Target, the UbiC transcription regulator-associated domain-containing protein of Escherichia coli: MWHVKRVRYRKQKPVALEETWMPLALFPDLTWQVMENSKYHFIEEVKKMVIDRSEQEIIPLMPTEEMSRLLNISQTKPILEKVSRGYLVDGQVFEYSRNAFNTDDYKFTLIAQRKSPR

Starting design, a 92-residue minibinder: GLKIKTTTTKSGKDIDVKFKITADDGDDDEEQVEAMTEALEAQADDLREDHPDYNITVSAEVDGNLSDEELRVVQAAAIVTLMGLEDFFLND

Modelled complex:
């Protein structure tokens, strides 16, 4: 099992902590360069695997000490965790990941002028 | 509590993203679902502009009624999900 942990940045600020597991039996030839640049290209174009879908669950939670340090946020600041499984067309899971996001820098406006829930 | 699940499928240049949201409480609110769908389409339009060769479809199913706080969480989840498409499915 390959296990890779990295921090993603936007405008030089840490916005996500990504943790990824990939089966060694499927990817004995995985490299850091592939993981950093072109994982998707590697899977489909080099390995000739066919990706079917991704299934994800998104949960608000409190950061661990490590998450707080790597994302440069207070341990009292809630984050979003996305847990994902990527599936090949034959049903094999080719990737499991956990991503912790600091959402402060995201701008997204729902139509917020709804009446109170009934 | 609040449950947010997504399924993203790819068939060539066709990308389909389905959100399934289960609220803690309340009866279904069709106006809330309509507003959420419009917001998802707006976010997807940003991706479509940057990736015009992809056909991106988004949809949402909401079971129950979302509080204002739950709506903010769903909004953030939609952003992280749709931004993730560029890393995983829209790699051009």
């Amino acid at each position: 099992m390959w296990h890779v942990k990295r921090v993603r940045y936007r405008k030089q600020k840490p916005v996500a902590l990504e943790e990824t597991w990939m089966p060694l039996a499927l990817f004995p030839d995985l490299t850091w360069q592939v993981m950093e640049n072109s994982k998707y290209h590697f899977i489909e174009e080099v390995k000739k695997m066919v990706i079917d879908r991704s299934e994800q669950e998104i949960i608000p939670l409190m950061p661990t000490e490590e998450m707080s340090r790597l994302l440069n946020i207070s341990q009292t600041k809630p984050i979003l965790e996305k847990v994902s499984r990527g599936y090949l067309v034959d049903g094999q899971v080719f990737e499991y990941s956990r991503n912790a996001f600091n959402t402060d820098d995201y701008k997204f406006t729902l139509i917020a002028q709804r009446k109170s829930p009934r | 509590g609040l449950k947010i699940k997504t399924t993203t499928t790819k068939s060539g240049k066709d990308i389909d993203v389905k959100f399934k949201i289960t609220a803690d409480d309340g009866d279904d609110d069709e106006e809330q679902v309509e507003a959420m769908t419009e917001a998802l389409e707006a976010q997807a339009d940003d991706l479509r502009e940057d990736h015009p060769d992809y056909n991106i479809t988004v949809s949402a199913e909401v079971d129950g009624n979302l509080s204002d706080e739950e709506l903010r969480v769903v909004q953030a989840a939609a952003i992280v999900t749709l931004m993730g498409l560029e890393d995983f499915f829209l790699n051009d």

The binder's first strand pairs with the target strand running from Asp52 to Ile58. Its second helix lies across a neighboring surface that includes target Pro60, Phe101 and Tyr106, reaching target Arg8. All structures and binding outcomes here come from computed predictions of the interface, not from measurement. Each variant is built on and compared with the incumbent, the best design so far. Substitutions always refer to the binder.

The first variant is p.Gln43Arg/p.Ala78Arg/p.Val80Met. Binder Gln43 and Ala78 graze target Phe108, while Val80 rests against target Phe101 and Tyr106. Predicted affinity decreases. The binder shifts, Met80 adds a contact with target Leu80, and Arg78 brushes target Gln113, while Arg43 finds no lasting partner. The longer side chains may disturb the fit, though none can be singled out.

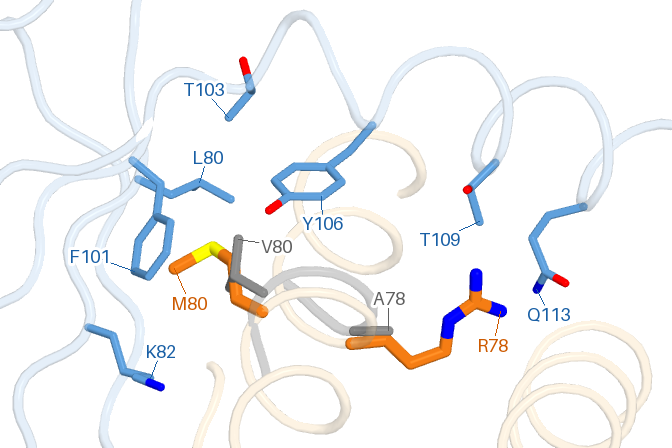
Substitutions p.Val80Met and p.Ala78Arg near target Leu80, Phe101, Tyr106 and Gln113, with old side chains gray, new ones orange and target residues blue. Here and below, any dashes link polar atoms that lie close in one sampled model; the text follows the consensus of the predictions, so the two can differ.

Next, p.Glu31Gln removes a charge from a first-helix residue with no stable target contact. Predicted binding is essentially unchanged. Gln31 also stays clear of the target, which probably explains the indifference.

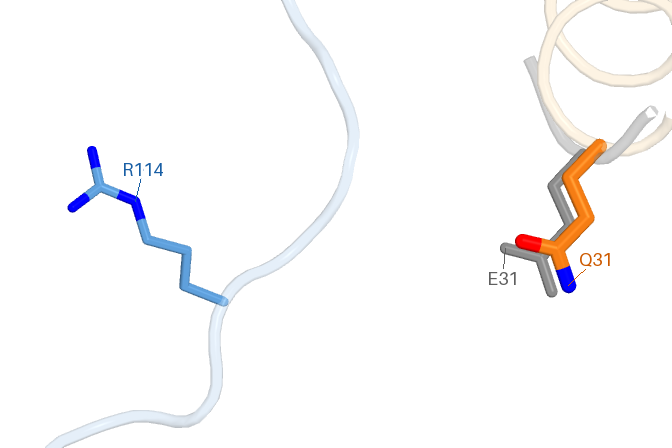
Substitution p.Glu31Gln, shown with target Arg114.

In p.Lys10Glu/p.Glu31Asp/p.Phe88Tyr, two interface residues change along with the noncontacting Glu31. Binder Lys10 forms a salt bridge with target Glu44 and a backbone hydrogen bond with target Asp52; Phe88 lies against target Ser54 and Phe94. The variant is predicted to impair binding severely, and no reliable complex emerges. Reversing the charge at position 10 would put an acid beside two target acids, a plausible but unisolated cause.

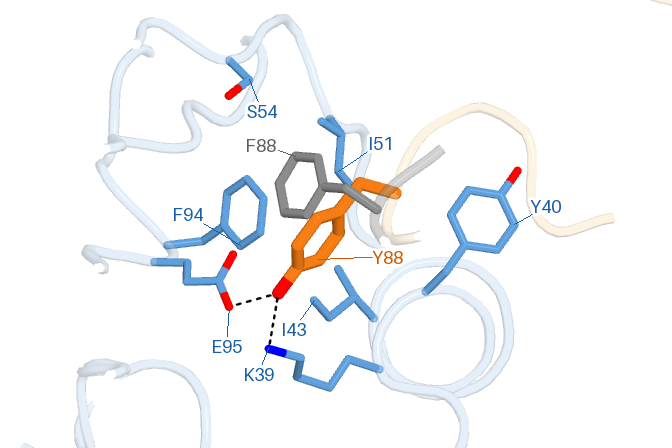
Substitution p.Phe88Tyr among target Tyr40, Ser54 and Phe94.

The variant p.Lys10Met/p.Glu31Tyr/p.Asp87Gln alters Lys10 and Glu31 again, together with binder Asp87, the salt-bridge partner of target Arg8. Predicted affinity decreases sharply. The binder cannot be placed with confidence. Neither methionine nor glutamine is charged, so the loss of both ion pairs is a likely explanation.

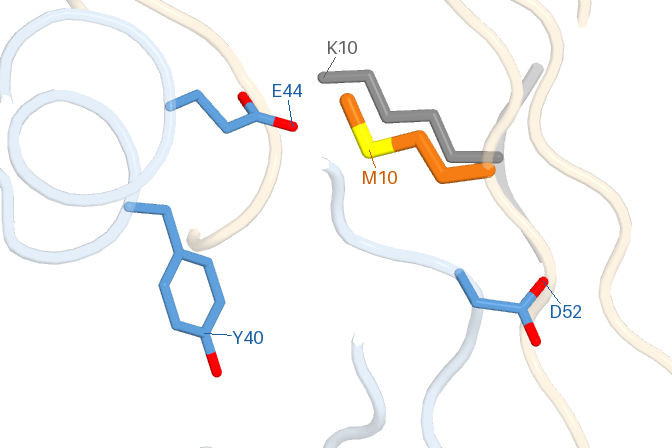
Substitution p.Lys10Met near target Tyr40, Glu44 and Asp52.

With p.Gln32Glu/p.Ala76Gln/p.Gly84Glu, only one of the original residues has a steady contact: binder Ala76, against target Thr103. Predicted affinity stays about level. Gln76 keeps that contact and Glu32 makes none. Glu84 reaches target Phe101 but also approaches the like-charged target Glu18, and binder Thr9 loses target Arg53. Gains and costs may cancel, and the incumbent stays.

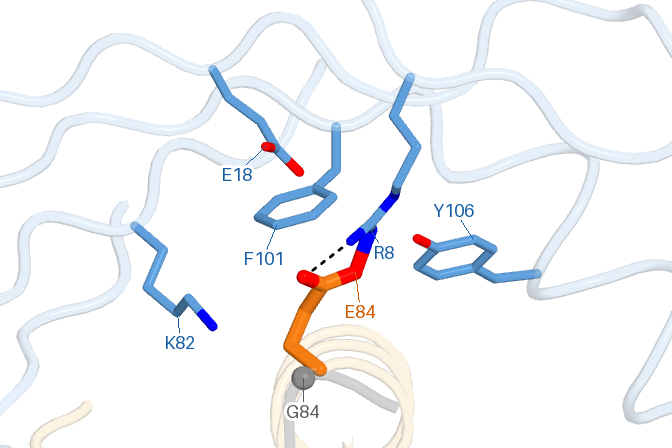
Substitution p.Gly84Glu near target Arg8, Glu18 and Phe101.

Then comes p.Ile4Asp/p.Leu66Ile/p.Asp87Ser. Binder Ile4 meets target Ile58 through both backbone hydrogen bonding and side-chain packing, Leu66 sits in a loop without stable target contacts, and Asp87 pairs with target Arg8. The combination is predicted to impair binding greatly, leaving no trustworthy arrangement to inspect. Either an acid against a hydrophobic residue or the missing salt bridge could be responsible.

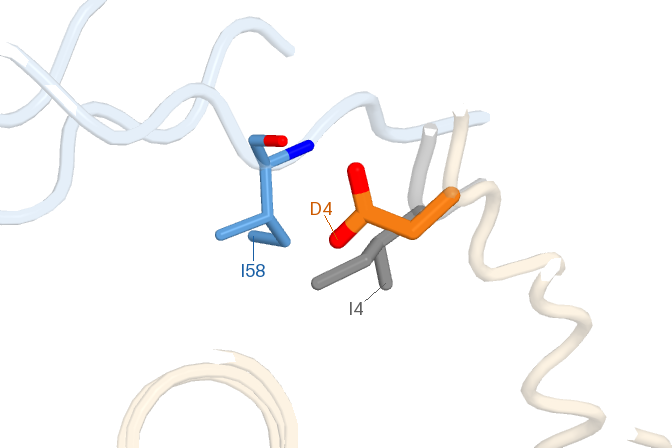
Substitution p.Ile4Asp beside target Ile58.

The variant p.Lys5Gln/p.Ala78Pro/p.Val80Asp spans strand and helix. Binder Lys5 leans on target Glu57, Ala78 skims target Phe108, and Val80 contacts target Phe101 and Tyr106. There is a large decrease in predicted affinity, with no dependable model of the complex. Proline tends to break helices, and aspartate is costly to bury among aromatic rings, so both are suspects.

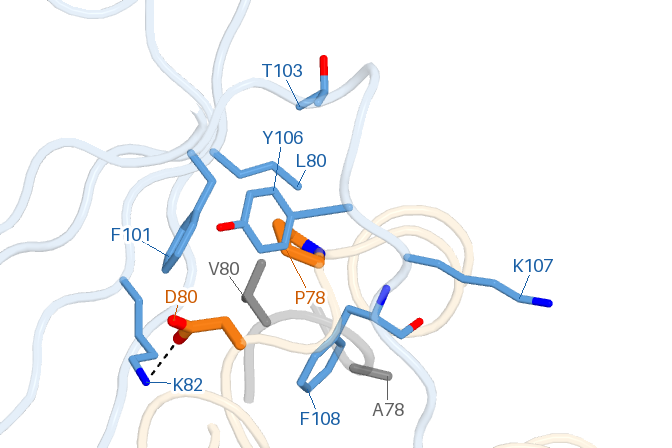
Substitutions p.Val80Asp and p.Ala78Pro near target Phe101, Tyr106 and Phe108.

On its own, p.Met83Glu replaces a second-helix residue that rests on target Tyr106. It is predicted to improve binding and becomes the incumbent. Glu83 only lightly contacts target Arg10 and Tyr106, while binder Phe88 trades target Ser54 for Lys39. Attraction between the new acid and the arginine is the likely benefit, although this model shows no firm salt bridge.

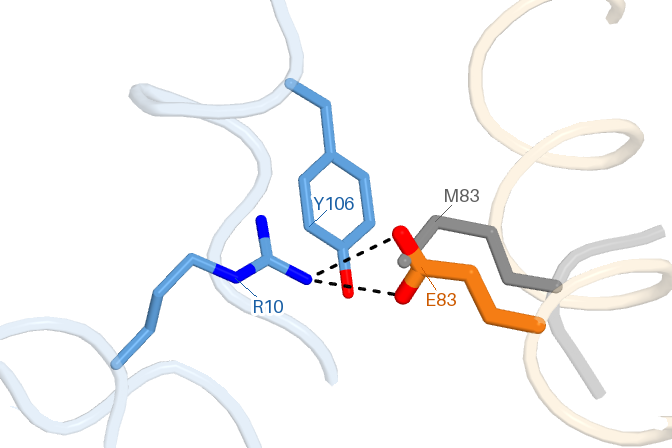
Substitution p.Met83Glu beside target Arg10 and Tyr106.

Binder Phe88, now against target Lys39 and Tyr40, is the subject of p.Phe88Leu. Predicted affinity hardly moves, and the incumbent is retained. Leu88 settles on target Phe94. Binder Asp87 gains a salt bridge to target Lys39 and a backbone hydrogen bond to Tyr40, but nears the acidic target Glu95. This end of the helix seems able to rearrange without needing a ring at position 88.

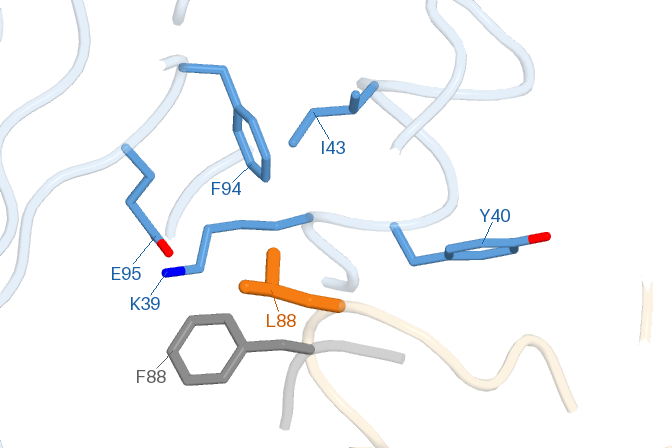
Substitution p.Phe88Leu among target Lys39, Tyr40, Phe94 and Glu95.

In p.Thr8Val/p.Asp53Gly/p.Ser59Asp, binder Thr8 shares a backbone hydrogen bond with target Ser54, while the other two have no lasting target partners. The effect on predicted binding is negligible. Val8 preserves the bond, Gly53 and Asp59 remain unengaged, and binder Phe88 loses target Lys39. Valine resembles threonine in shape and suits a strand, so the hydroxyl appears dispensable.

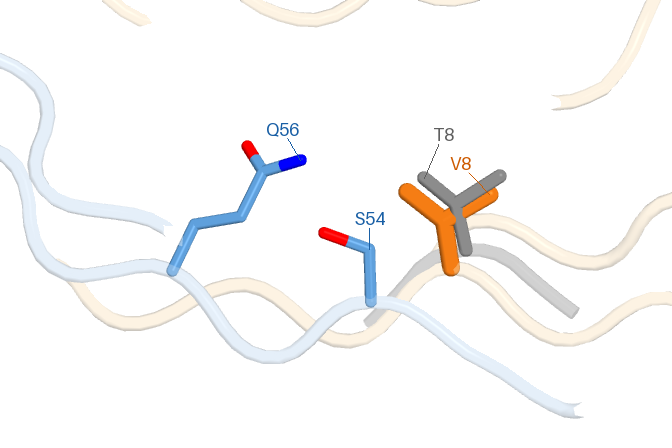
Substitution p.Thr8Val near target Ser54 and Gln56.

The next variant is p.Ala39His/p.Leu66Asn/p.Asn91Ile. Binder Ala39 touches target Leu110, Leu66 has no steady partner, and Asn91 grazes target Ser38. It is predicted to impair binding. Ile91 gains target Tyr40, but His39 loses Leu110 and Asn66 contacts nothing. Binder Ala76 also leaves target Thr103, and Phe88 swaps target Lys39 for Ser54. Histidine may be too bulky for the alanine's place, though the contacts do not settle the cause.

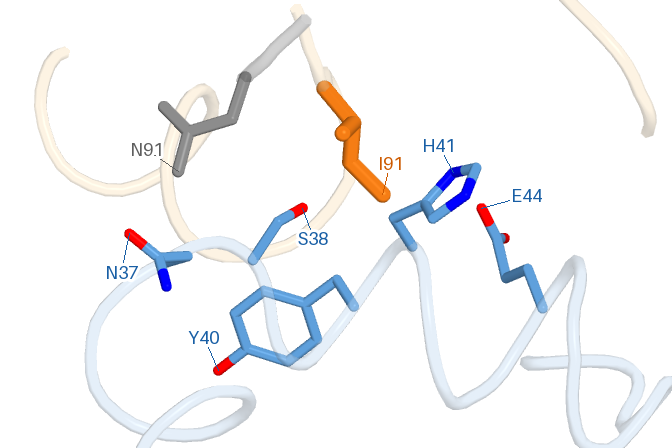
Substitution p.Asn91Ile near target Ser38, Tyr40 and Glu44.

The single substitution p.Asp87Ile changes the binder's salt-bridge partner for target Arg8. Predicted affinity decreases steeply. Ile87 still lies against the arginine but cannot balance its charge, and binder Ala76 loses target Thr103. Together with the earlier glutamine and serine variants, this suggests that the negative charge is what matters here.

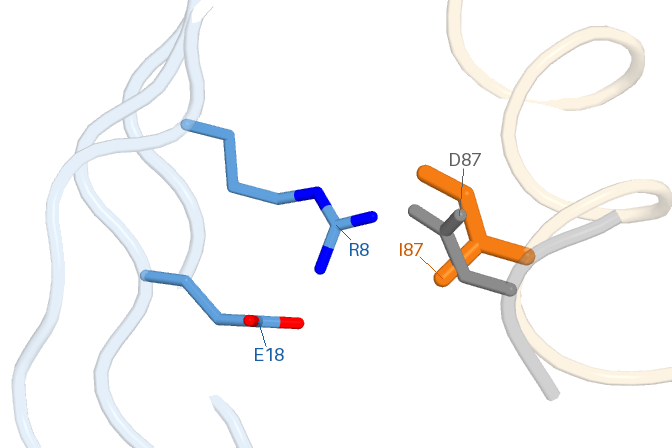
Substitution p.Asp87Ile beside target Arg8 and Glu18.

In p.Ile4Met/p.Thr8Tyr/p.Leu66Glu, binder Ile4 and Thr8 pair with target Ile58 and Ser54, while Leu66 lacks a stable contact. The set is predicted to impair binding heavily, and its position on the target is uncertain. Both strand positions lose beta-branched side chains, which fork close to the backbone and favor strand geometry. That may weaken the pairing, though the loop change could contribute.

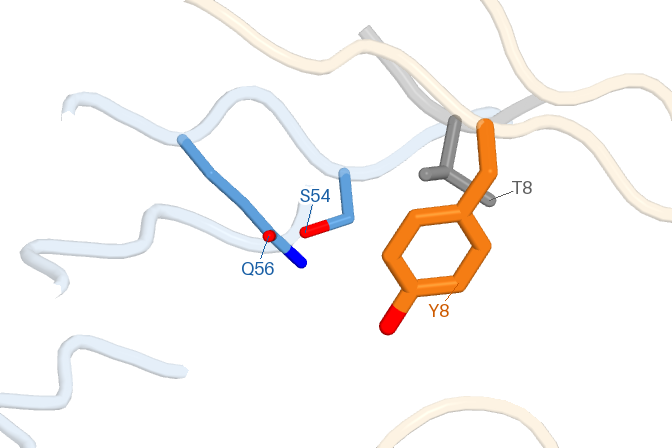
Substitution p.Thr8Tyr near target Ser54 and Gln56.

With p.Ile4Leu, the binder residue lying on target Ile58 is exchanged for its isomer. Predicted affinity decreases. Leu4 keeps both the backbone bond and the packing, so the contacts do not explain the result. A subtler difference in fit, or leucine's weaker preference for strands, may be involved.

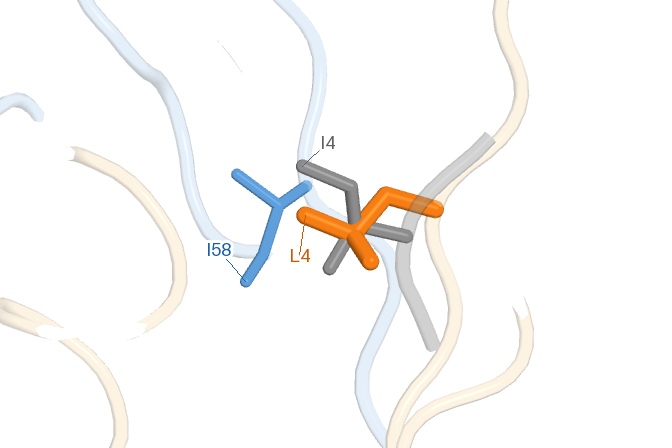
Substitution p.Ile4Leu beside target Ile58.

The variant p.Thr6Val/p.Thr8Ile/p.Val80Ile follows. Binder Thr6 bonds to target Gln56 through backbone and side chain, and Thr8 pairs with target Ser54. Val80 contacts target Phe101 and Tyr106, with a backbone hydrogen bond to target Lys82. Predicted affinity increases, and all three substitutions enter the incumbent. The binder shifts, retaining both strand pairings but losing position 6's side-chain bond, the Lys82 bond and binder Ala76's contact with target Thr103. Ile80 adds target Leu80 to its aromatic partners. Met80 reached the same leucine in a variant predicted to bind less well, so that contact alone is no guarantee. Compact, branched hydrophobic side chains may suit all three sites, but the credit cannot be divided.

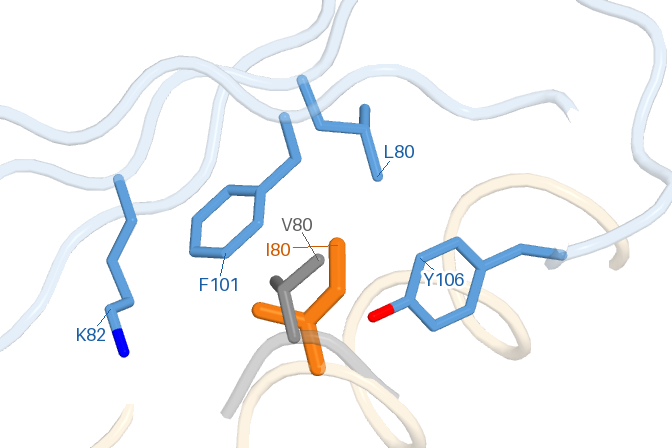
Substitution p.Val80Ile among target Leu80, Lys82, Phe101 and Tyr106.

In p.Asp46Val/p.Glu69Tyr/p.Phe88Asp, binder Asp46 has no steady target contact. Glu69 lies against target Thr109 and Leu110, hydrogen bonding to the latter's backbone, and Phe88 rests on target Tyr40. This set is predicted to improve binding and is carried forward whole. Val46 remains unengaged, Tyr69 just brushes target Pro60, and Asp88 keeps Tyr40. Binder Gln75 and Phe89 gain target Leu110 and Tyr40, respectively. The benefit may come from these neighbors settling in, with no one substitution shown to cause it.

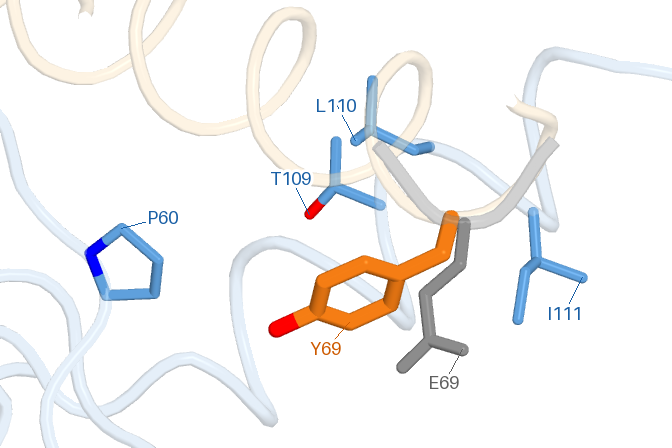
Substitution p.Glu69Tyr near target Pro60, Thr109 and Leu110.

The variant p.Ile4Val/p.Val6Phe/p.Ile8Val alters the binder residues paired with target Ile58, Gln56 and Ser54. Predicted affinity decreases. All three backbone pairings survive. Phe6 spreads over target Gln56, Ile58 and Lys82, and binder Thr7 and Thr9 gain target Arg53, but Val4 no longer packs against Ile58. Since valine was tolerated at position 8 before, the shortened side chain at 4 or the bulky ring at 6 is the likelier cause.

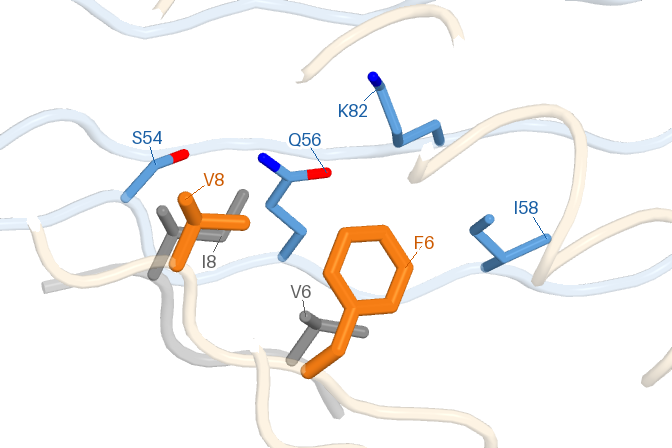
Substitutions p.Val6Phe and p.Ile8Val along target Ser54, Gln56, Ile58 and Lys82.

In p.Ala76Lys, the original binder residue makes only glancing contact with target Leu80 and Tyr106. Predicted binding holds roughly steady, so alanine stays. Lys76 packs against and hydrogen bonds to target Thr103. As with glutamine earlier, a long polar side chain seems to fit without adding much, perhaps because water competes for such bonds.

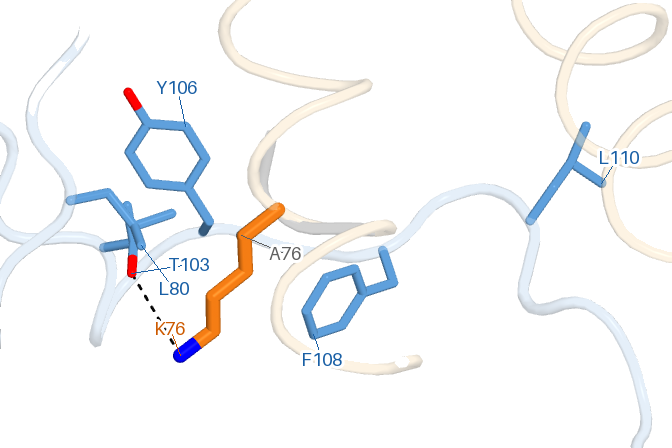
Substitution p.Ala76Lys near target Leu80, Thr103 and Tyr106.

The substitution p.Ile4Lys puts a charge on the binder residue that pairs with and packs against target Ile58. It is predicted to impair binding substantially. Lys4 keeps both interactions and adds a hydrogen bond to that residue's backbone, but binder Val73 loses target Pro60. Every replacement tried at position 4 accompanies a predicted loss, suggesting that isoleucine's size, branching and hydrophobicity matter together.

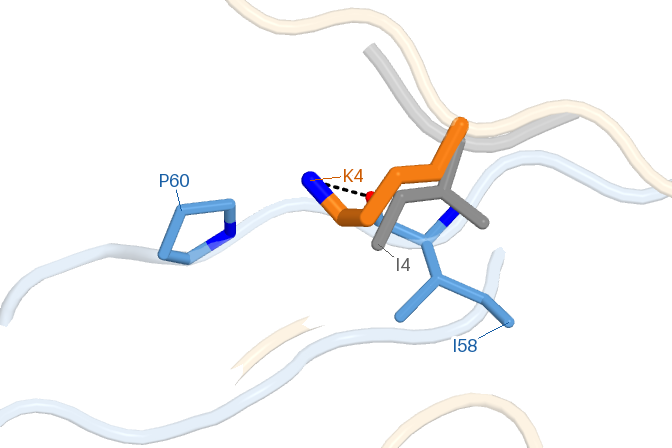
Substitution p.Ile4Lys near target Ile58 and Pro60.

The best design overall carries p.Thr6Val/p.Thr8Ile/p.Asp46Val/p.Glu69Tyr/p.Val80Ile/p.Met83Glu/p.Phe88Asp. Its predicted affinity is far higher than that of the start, and its interface is modelled confidently, with binder Glu83 now forming a salt bridge to target Arg10.

Final design: GLKIKVTITKSGKDIDVKFKITADDGDDDEEQVEAMTEALEAQADVLREDHPDYNITVSAEVDGNLSDYELRVVQAAAIITLEGLEDDFLND

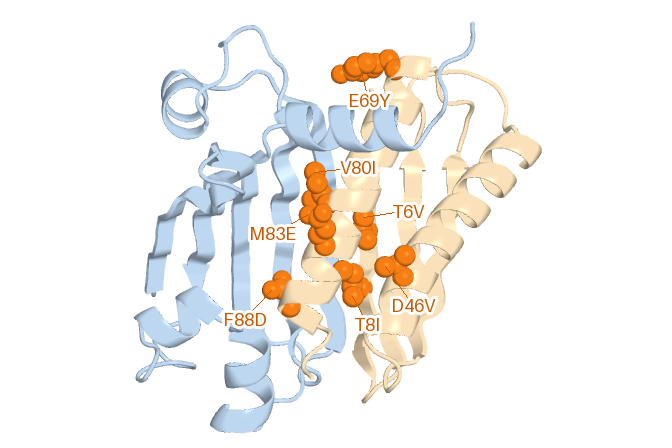
The whole final complex, with the target pale blue, the binder pale orange and side chains that differ from the start as orange spheres.

For this target, the predictions favor a binder strand that pairs with target Asp52, Ser54, Gln56 and Ile58. They favor isoleucine specifically at binder position 4 and, on evidence from combined substitutions, beta-branched residues at 6 and 8 and a lysine at 10 facing target Glu44. On the helix, they favor a compact hydrophobic residue at 80 against target Leu80, Phe101 and Tyr106, and acids at 83 and 87 opposite target Arg10 and Arg8. Binder Val73, Ala77, Ile79 and Phe89 supply further packing but were never varied, while positions 31, 76 and 88 appear tolerant.

The clearest things to avoid are replacing binder Ile4 and removing the charge at 87. Less directly, the predictions discourage losing the positive charge at 10, placing aromatic rings at 6 or 8, and putting proline at 78 or an acid at 80. An added contact alone is no assurance of better predicted binding.